Scientist: The target is a conserved plasmid protein from Treponema primitia: MGYEIRFLDSALEDVDSIIVYLSQFYPSTPQKFLDALERCTVNLKNNPVMYALYPDNPAFRRVVLSDYLVFYKVDEEKSLVEIYRILHGSRNLSQNIPEQGSQ

The starting nanobody, numbered sequentially along its chain, is: EVQLVESGGGLVQPGGSLRLSCAASGFTNSDASMAWFRQAPGKEREGVSGIDTDSGTTYYADSVKGRFTISSDNAKNTVYLQMNSLRPEDTAVYYCARSKLYGVDSLRLNLYGYWGKGTLVTVSS

Predicted structure:
Amino acid sequence: MGYEIRFLDSALEDVDSIIVYLSQFYPSTPQKFLDALERCTVNLKNNPVMYALYPDNPAFRRVVLSDYLVFYKVDEEKSLVEIYRILHGSRNLSQNIPEQGSQ
Amino acid sequence: EVQLVESGGGLVQPGGSLRLSCAASGFTNSDASMAWFRQAPGKEREGVSGIDTDSGTTYYADSVKGRFTISSDNAKNTVYLQMNSLRPEDTAVYYCARSKLYGVDSLRLNLYGYWGKGTLVTVSS
Repeated sequence: MGYEIRFLDSALEDVDSIIVYLSQFYPSTPQKFLDALERCTVNLKNNPVMYALYPDNPAFRRVVLSDYLVFYKVDEEKSLVEIYRILHGSRNLSQNIPEQGSQ
Repeated sequence: EVQLVESGGGLVQPGGSLRLSCAASGFTNSDASMAWFRQAPGKEREGVSGIDTDSGTTYYADSVKGRFTISSDNAKNTVYLQMNSLRPEDTAVYYCARSKLYGVDSLRLNLYGYWGKGTLVTVSS
């Protein structure tokens, strides 16, 4: 079996905010984002180390989804992928990324 | 084509019980975050209960804890909501919903991309 995927509440808040923002454009725009995110989670279930470490804080790995960045950690002992944040690439990433493993 | 079909709604007196069913079909992935939402007249749609059909993890809005129980029968691709000790404020159209994402333990409305047409529950003396 693959890894379990878990969105932390901060990441779910990010998704909610992104959907609200994208809803002001074409109706398909939020849908395309969710489809891309779904494909990302399928990939992570099958290969959690598929995406590169985030250079500025290697406690995290980073996926690029269009204008958004998905930050996650892999717990190999629990076979668990935890998605921490989903942020627009223009945001100040150092202020928005959890500091747990960064130190 | 994907479908969510709710059934089991009806008219019931306060203190009564109903069991709602949501049959899912056409989905290529059987594991899902599924939920029940409800919308009373003049109110916004709100989350009631959810289940991750893979892990079996369940969650409830505070207003229904202890009275409602969500469960799944994965062999039938069906999710159930057992509603006990019903109150007039439970009157609403109840919608079955499915997230496009794995691992969603949340009743946030925007996280659900597939919806049934709803089934009406009326609790009235």

All structures and binding effects here are computed, not measured.

The first substitution is R108N. The binder's Arg108, in CDR3, forms salt bridges with target Asp9 and Glu13. Is it positive, negative or null for affinity?

Colleague: Negative, by prediction. The variant has no reliable modelled pose. Short, neutral asparagine probably cannot replace a long, positive side chain beside this acidic helix.

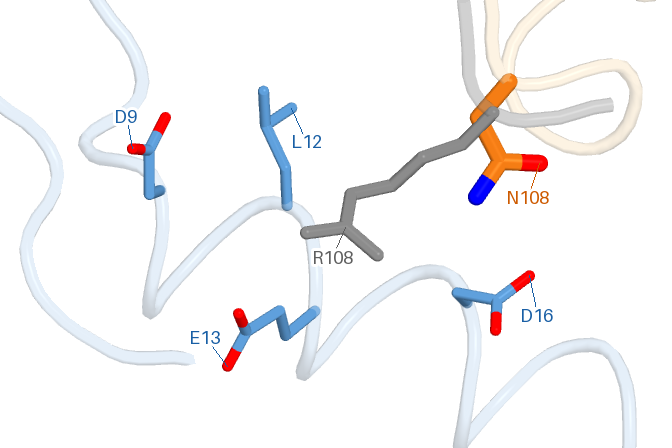
R108N, with the old side chain gray, the new one orange, and target Asp9, Leu12, Glu13 and Asp16 blue. Dashes in these pictures mark polar contacts in a single prediction; the text goes by what most predictions agree on, which may be fewer bonds.

Scientist: Ser106 in CDR3 only grazes target Leu12. With S106Q, does the binder become less sticky?

Colleague: No, it is predicted to be about equally sticky, so the template, our best design so far, stays. Gln106 rests against Leu12 and hydrogen-bonds to target Asp9. However, binder Arg108 loses both salt bridges and binder Asp105 nears the like-charged Asp9, so gains and losses may cancel.

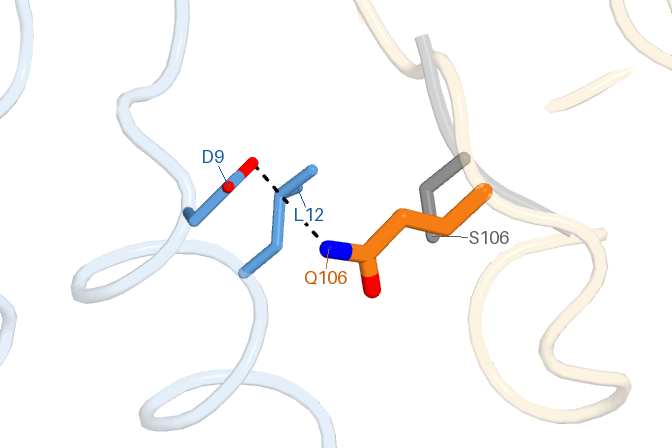
S106Q beside target Asp9 and Leu12.

Scientist: Can R108V, replacing the arginine that pairs with target Asp9 and Glu13, be regarded as beneficial for engagement?

Colleague: No, it is computed to be detrimental, and no dependable pose emerges. Valine offers acidic residues neither charge nor hydrogen bonds, which may be why.

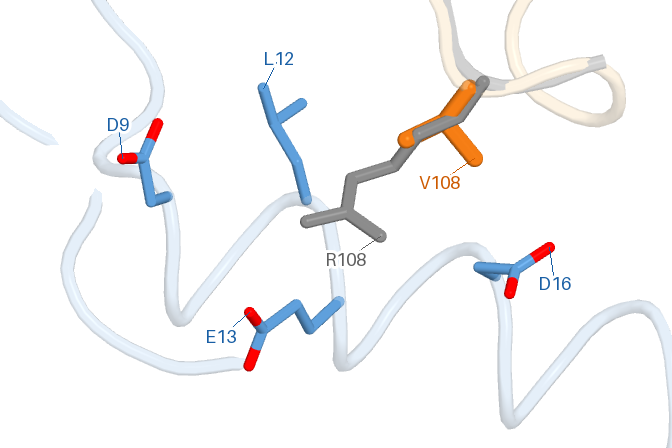
R108V with target Asp9, Leu12, Glu13 and Asp16.

Scientist: Gly103 in CDR3 lies lightly against the target strand at Ile5, Arg6 and Phe7. How do you rate G103S for affinity?

Colleague: Negative, the prediction says. The variant cannot be placed with confidence. Perhaps the loop needs glycine's small size or backbone freedom here.

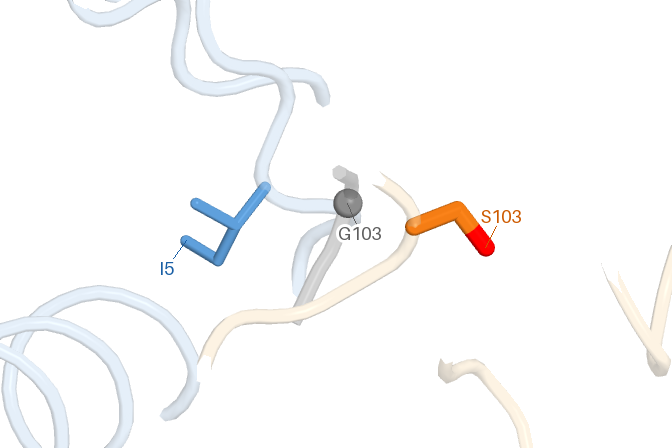
G103S next to target Ile5.

Scientist: R108S puts a small hydroxyl side chain where arginine bridges to target Asp9 and Glu13. Is the binder less sticky?

Colleague: Yes, it is expected to be less sticky, again with an uncertain pose. Polarity alone seems a poor substitute for arginine's charge and reach.

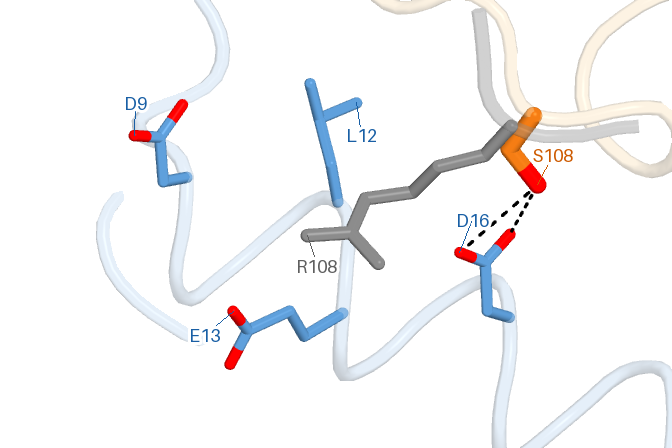
R108S with target Asp9, Leu12, Glu13 and Asp16.

Scientist: Tyr102 in CDR3 leans on target Val42 and Lys45. Would you call Y102I beneficial?

Colleague: Yes, the predicted benefit is large, and this variant becomes the template. Ile102 keeps the Lys45 contact and meets Ile5 on the target strand, while binder Ser55 in CDR2 gains contact with target Glu4. A compact, branched hydrophobic side chain may fit better between strand and helix than the ring does.

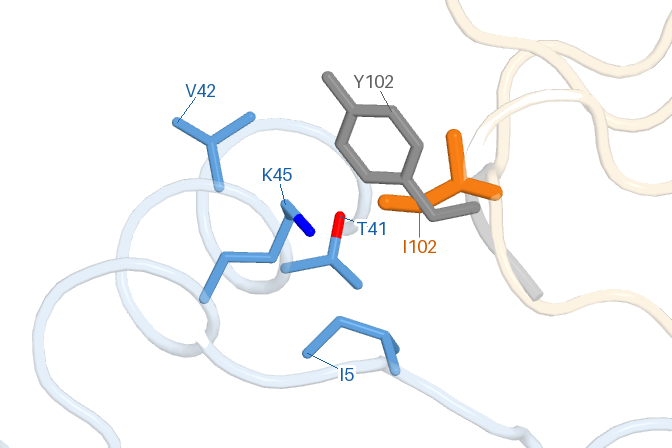
Y102I among target Ile5, Thr41, Val42 and Lys45.

Scientist: Leu109 in CDR3 has no lasting contact with the target. Is L109P positive, negative or null?

Colleague: Null for predicted affinity, so the template keeps leucine. Proline makes no consistent contact either, which probably explains the tolerance.

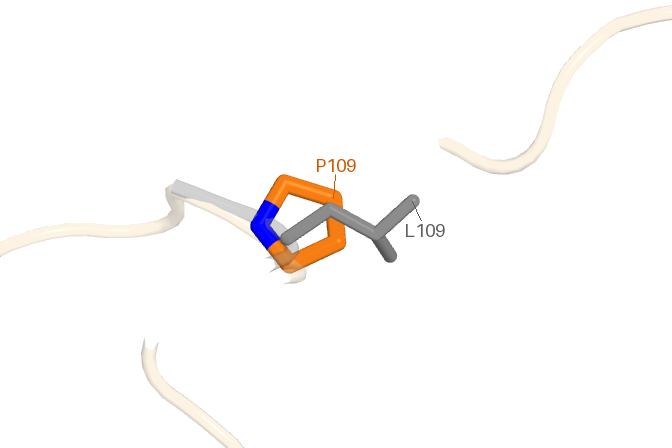
L109P, with no target residue near enough to be drawn.

Scientist: Asn110 in CDR3 hydrogen-bonds to target Asp16. Does N110K loosen the binder's hold?

Colleague: Yes, the modelled hold is weaker. Lys110 lies against target Asp16 and Val20, but the hydrogen bond is gone and no salt bridge replaces it. An opposite charge apparently helps little without suitable geometry.

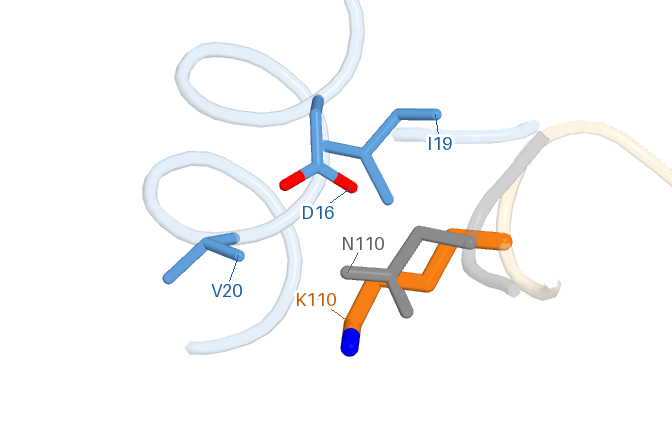
N110K near target Asp16, Ile19 and Val20.

Scientist: The template's Ile102 sits against target Ile5 and Lys45. Does I102L help engagement?

Colleague: No, it is predicted to hurt. Leu102 only brushes target Ile5, Phe7, Thr41 and Lys45, and binder Val104 loses its contact with target Leu12. Since the two side chains are isomers, shape is the likely cause: isoleucine branches closer to the backbone.

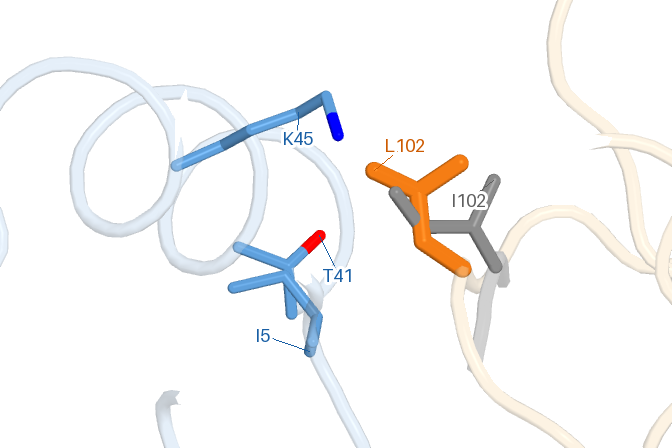
I102L with target Ile5, Thr41 and Lys45.

Scientist: In this template, Arg108 forms salt bridges with target Asp9 and Asp16 and lies along Leu12 and Glu13. Rate R108Q for affinity.

Colleague: Strongly negative, as computed. Gln108 only skims target Leu12, Glu13 and Asp16, and binder Ser55 leaves target Glu4. Even a fairly long polar residue falls short, suggesting that the positive charge matters.

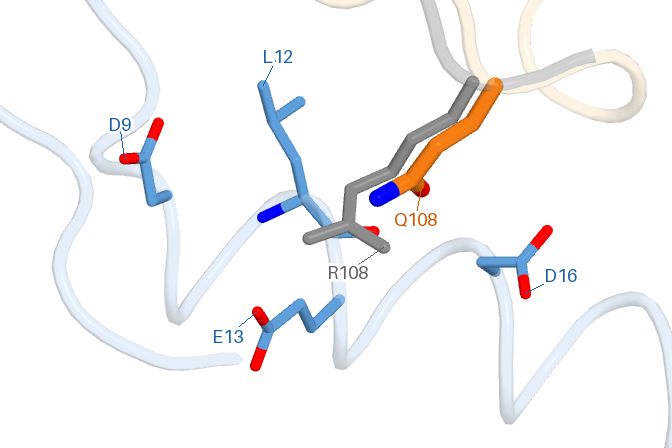
R108Q with target Asp9, Leu12, Glu13 and Asp16.

Scientist: S106V makes binder Ser106, which just reaches target Leu12, hydrophobic. Does the binder become less sticky?

Colleague: Yes, far less sticky in the prediction. Val106 does settle against Leu12, and binder Arg108 against target Asp16, but binder Asp105 approaches the like charge of target Asp9. Binder Gly103 loses its backbone hydrogen bond with target Phe7, while binder Ser55 and Val104 part from target Glu4 and Leu12, respectively. Valine may distort the loop.

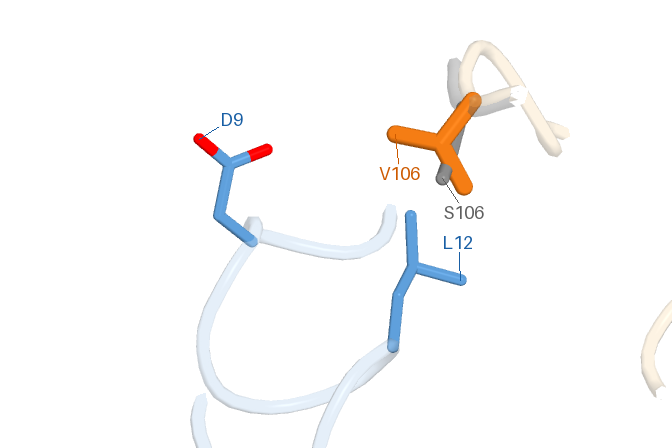
S106V beside target Asp9 and Leu12.

Scientist: Leu111 in CDR3 nestles against target Leu12 and Val15. Can L111R be considered beneficial?

Colleague: No, it is predicted to be highly detrimental, with no trustworthy pose. Placing a charge against this hydrophobic patch is probably costly, as the charge must give up surrounding water.

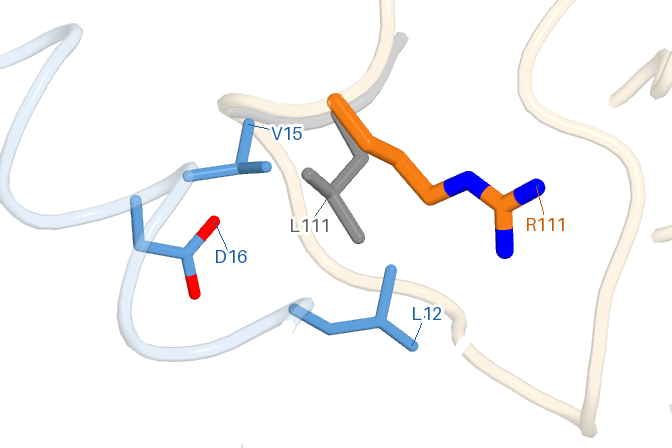
L111R by target Leu12, Val15 and Asp16.

Scientist: Binder Gly103 and target Phe7 share a hydrogen bond between their backbones. Where does G103Y fall for affinity?

Colleague: Far on the negative side, by prediction. Tyr103 contacts target Glu4, Ile5 and Lys45 and hydrogen-bonds to that lysine. Yet the Phe7 bond disappears, binder Ser55 loses Glu4, and binder Ile102 loses Ile5. The ring seems to displace the loop from the strand.

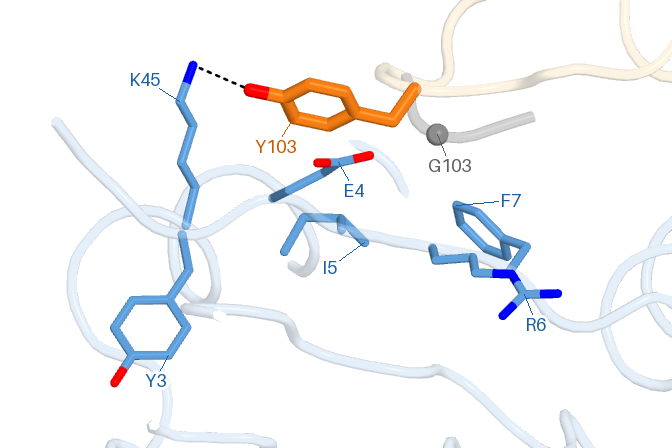
G103Y with target Tyr3 through Phe7, and Lys45.

Scientist: G103N puts a smaller side chain on that glycine, the backbone partner of target Phe7. Is the binder less sticky?

Colleague: Yes, it is expected to be much less sticky. Asn103 hydrogen-bonds to the backbone of target Ile5 instead, and binder Ser55 and Ile102 lose the same contacts as with tyrosine. Together with serine, this suggests that side chains in general fit poorly here.

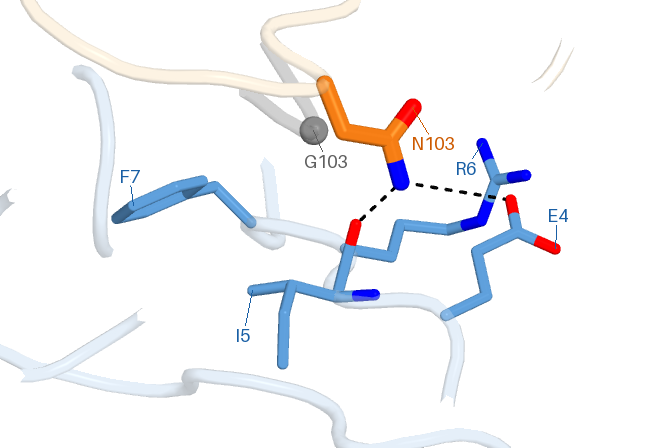
G103N along target Glu4, Ile5, Arg6 and Phe7.

Scientist: Leu101 in CDR3 contacts target Phe7, Leu34, Leu37 and Glu38. Is L101F good for engagement?

Colleague: Yes, it is modelled as beneficial and joins the template. Phe101 keeps those partners and adds target Leu12 and Val15, so the ring probably fills this largely hydrophobic surface better. Binder Asp31 and Ile102 also gain target Lys45 and Val42, respectively. In exchange, binder Lys100 loses its salt bridge to target Asp35, binder Gly103 its bond to Phe7, and binder Val104 its contact with Leu12.

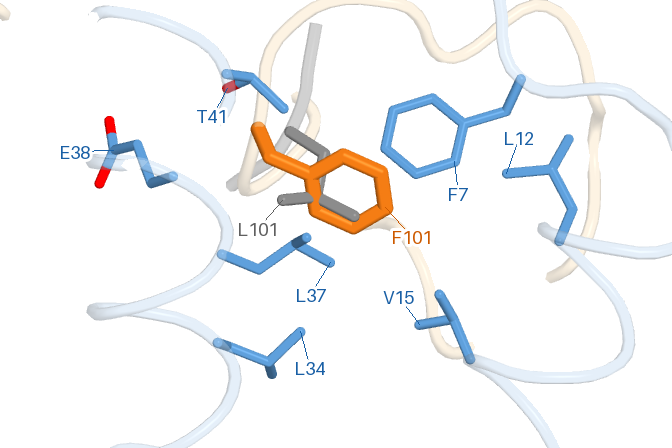
L101F among target Phe7, Leu12, Val15, Leu34, Leu37 and Glu38.

Scientist: Gly113 in CDR3 makes no persistent target contact. Would you rate G113P positive, negative or null?

Colleague: Positive for predicted affinity, and it is carried into the template. Pro113 rests on target Leu34, binder Asn29 hydrogen-bonds to target Glu38, and binder Lys100 regains its salt bridge to target Asp35. Binder Asp31 lets go of target Lys45, and binder Phe101 of target Leu12 and Val15. Proline may help both by adding a nonpolar contact and by stiffening the loop.

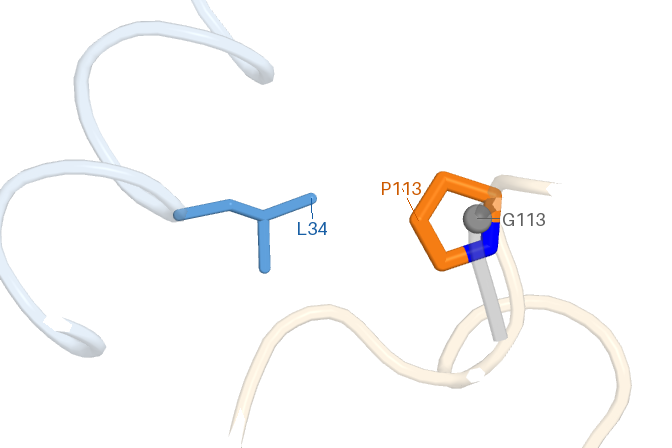
G113P next to target Leu34.

Scientist: L111F enlarges the binder leucine that sits on target Leu12 and Val15. Does stickiness drop?

Colleague: Yes, the computed drop is large. Phe111 keeps both partners and reaches target Asp16 and Ile19, and binder Phe101 picks up target Leu34. But binder Arg108 loses its salt bridge to target Asp9 and its contact with Glu13, and binder Asn110 no longer lies against Asp16. The ring may crowd these neighbours.

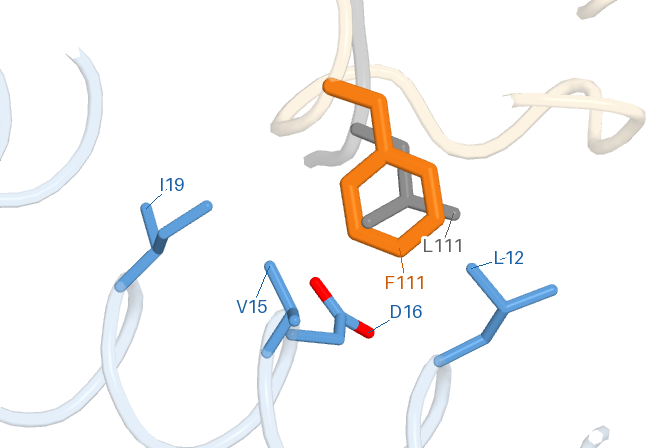
L111F with target Leu12, Val15, Asp16 and Ile19.

Scientist: S106A removes the hydroxyl from binder Ser106, at the edge of target Leu12. Can that be regarded as beneficial?

Colleague: No, it is predicted to be very detrimental. Ala106 still only grazes Leu12. Binder Lys100 loses a contact with target Glu38, while binder Asp54, Phe101 and Arg108 gain interactions with target Lys45, Leu34 and Glu13, respectively. These contacts do not explain the result. With glutamine tolerated on an earlier template and valine not on a later one, the loop may prefer a polar residue here.

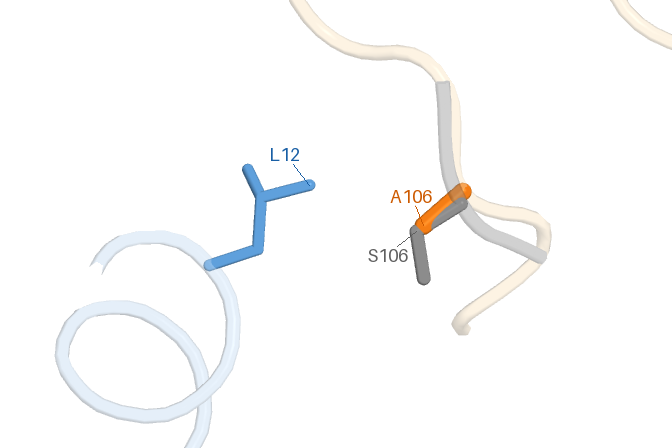
S106A beside target Leu12.

Scientist: I102Y restores the original tyrosine where binder Ile102 now touches target Ile5. What is your rating for affinity?

Colleague: Strongly negative, in the prediction. Tyr102 contacts target Ile5, Thr41 and Lys45 and hydrogen-bonds to the Thr41 backbone, and binder Phe101 gains target Leu34. The contacts alone do not account for the loss, though it agrees with the earlier preference for isoleucine's shape.

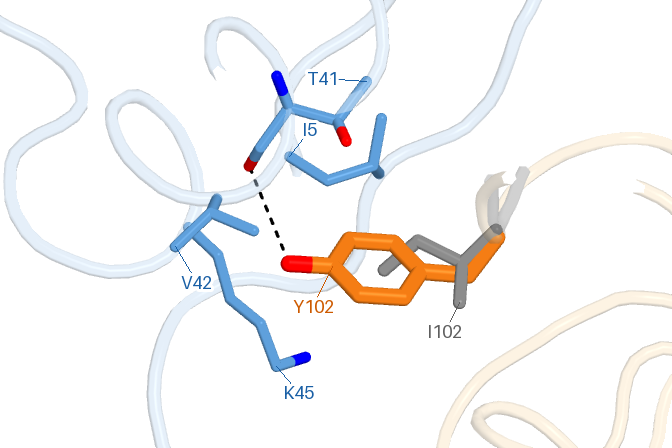
I102Y among target Ile5, Thr41, Val42 and Lys45.

Scientist: Which design is best overall?

Colleague: The one carrying Y102I, L101F and G113P. It is predicted to bind far better than the start, with a confidently modelled interface: EVQLVESGGGLVQPGGSLRLSCAASGFTNSDASMAWFRQAPGKEREGVSGIDTDSGTTYYADSVKGRFTISSDNAKNTVYLQMNSLRPEDTAVYYCARSKFIGVDSLRLNLYPYWGKGTLVTVSS

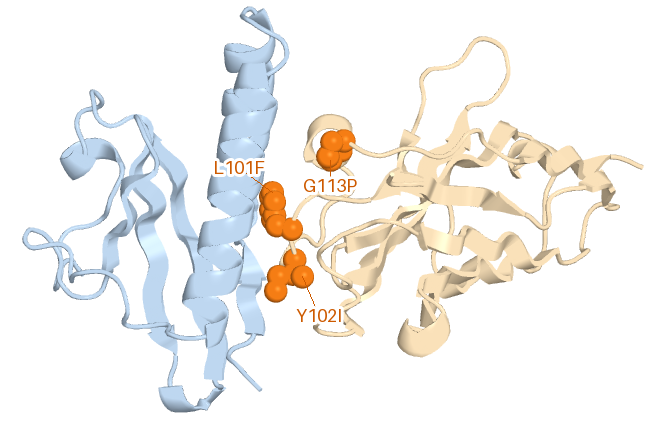
The final complex, with the target pale blue, the binder pale orange, and side chains that differ from the start as orange spheres.

Scientist: What does this target want from a binder?

Colleague: The predictions favor a CDR3 with closely fitted hydrophobic residues: Phe101 against target Phe7, Leu37 and Glu38, Ile102 against target Ile5, Leu111 against target Leu12 and Val15, and Pro113 against target Leu34. They also favor glycine at binder position 103, whose backbone bonds to target Phe7.

Around that core, the target's acidic residues take positive or hydrogen-bonding partners. Binder Arg108 pairs with target Asp9, and binder Asn110 with target Asp16. Binder Lys100 bridges to target Asp35 and Glu38, and binder Asn29, Asp54 and Ser55 meet target Glu38, Lys45 and Glu4, respectively, though no variant tests those binder positions.

In the binder, the predictions argue against a neutral residue at 108, a side chain at 103, leucine or tyrosine at 102, lysine at 110, charge or extra bulk at 111, and alanine or valine at 106. They favor preserving the fit of the whole loop, since a substitution that adds contacts of its own can cost its neighbours theirs.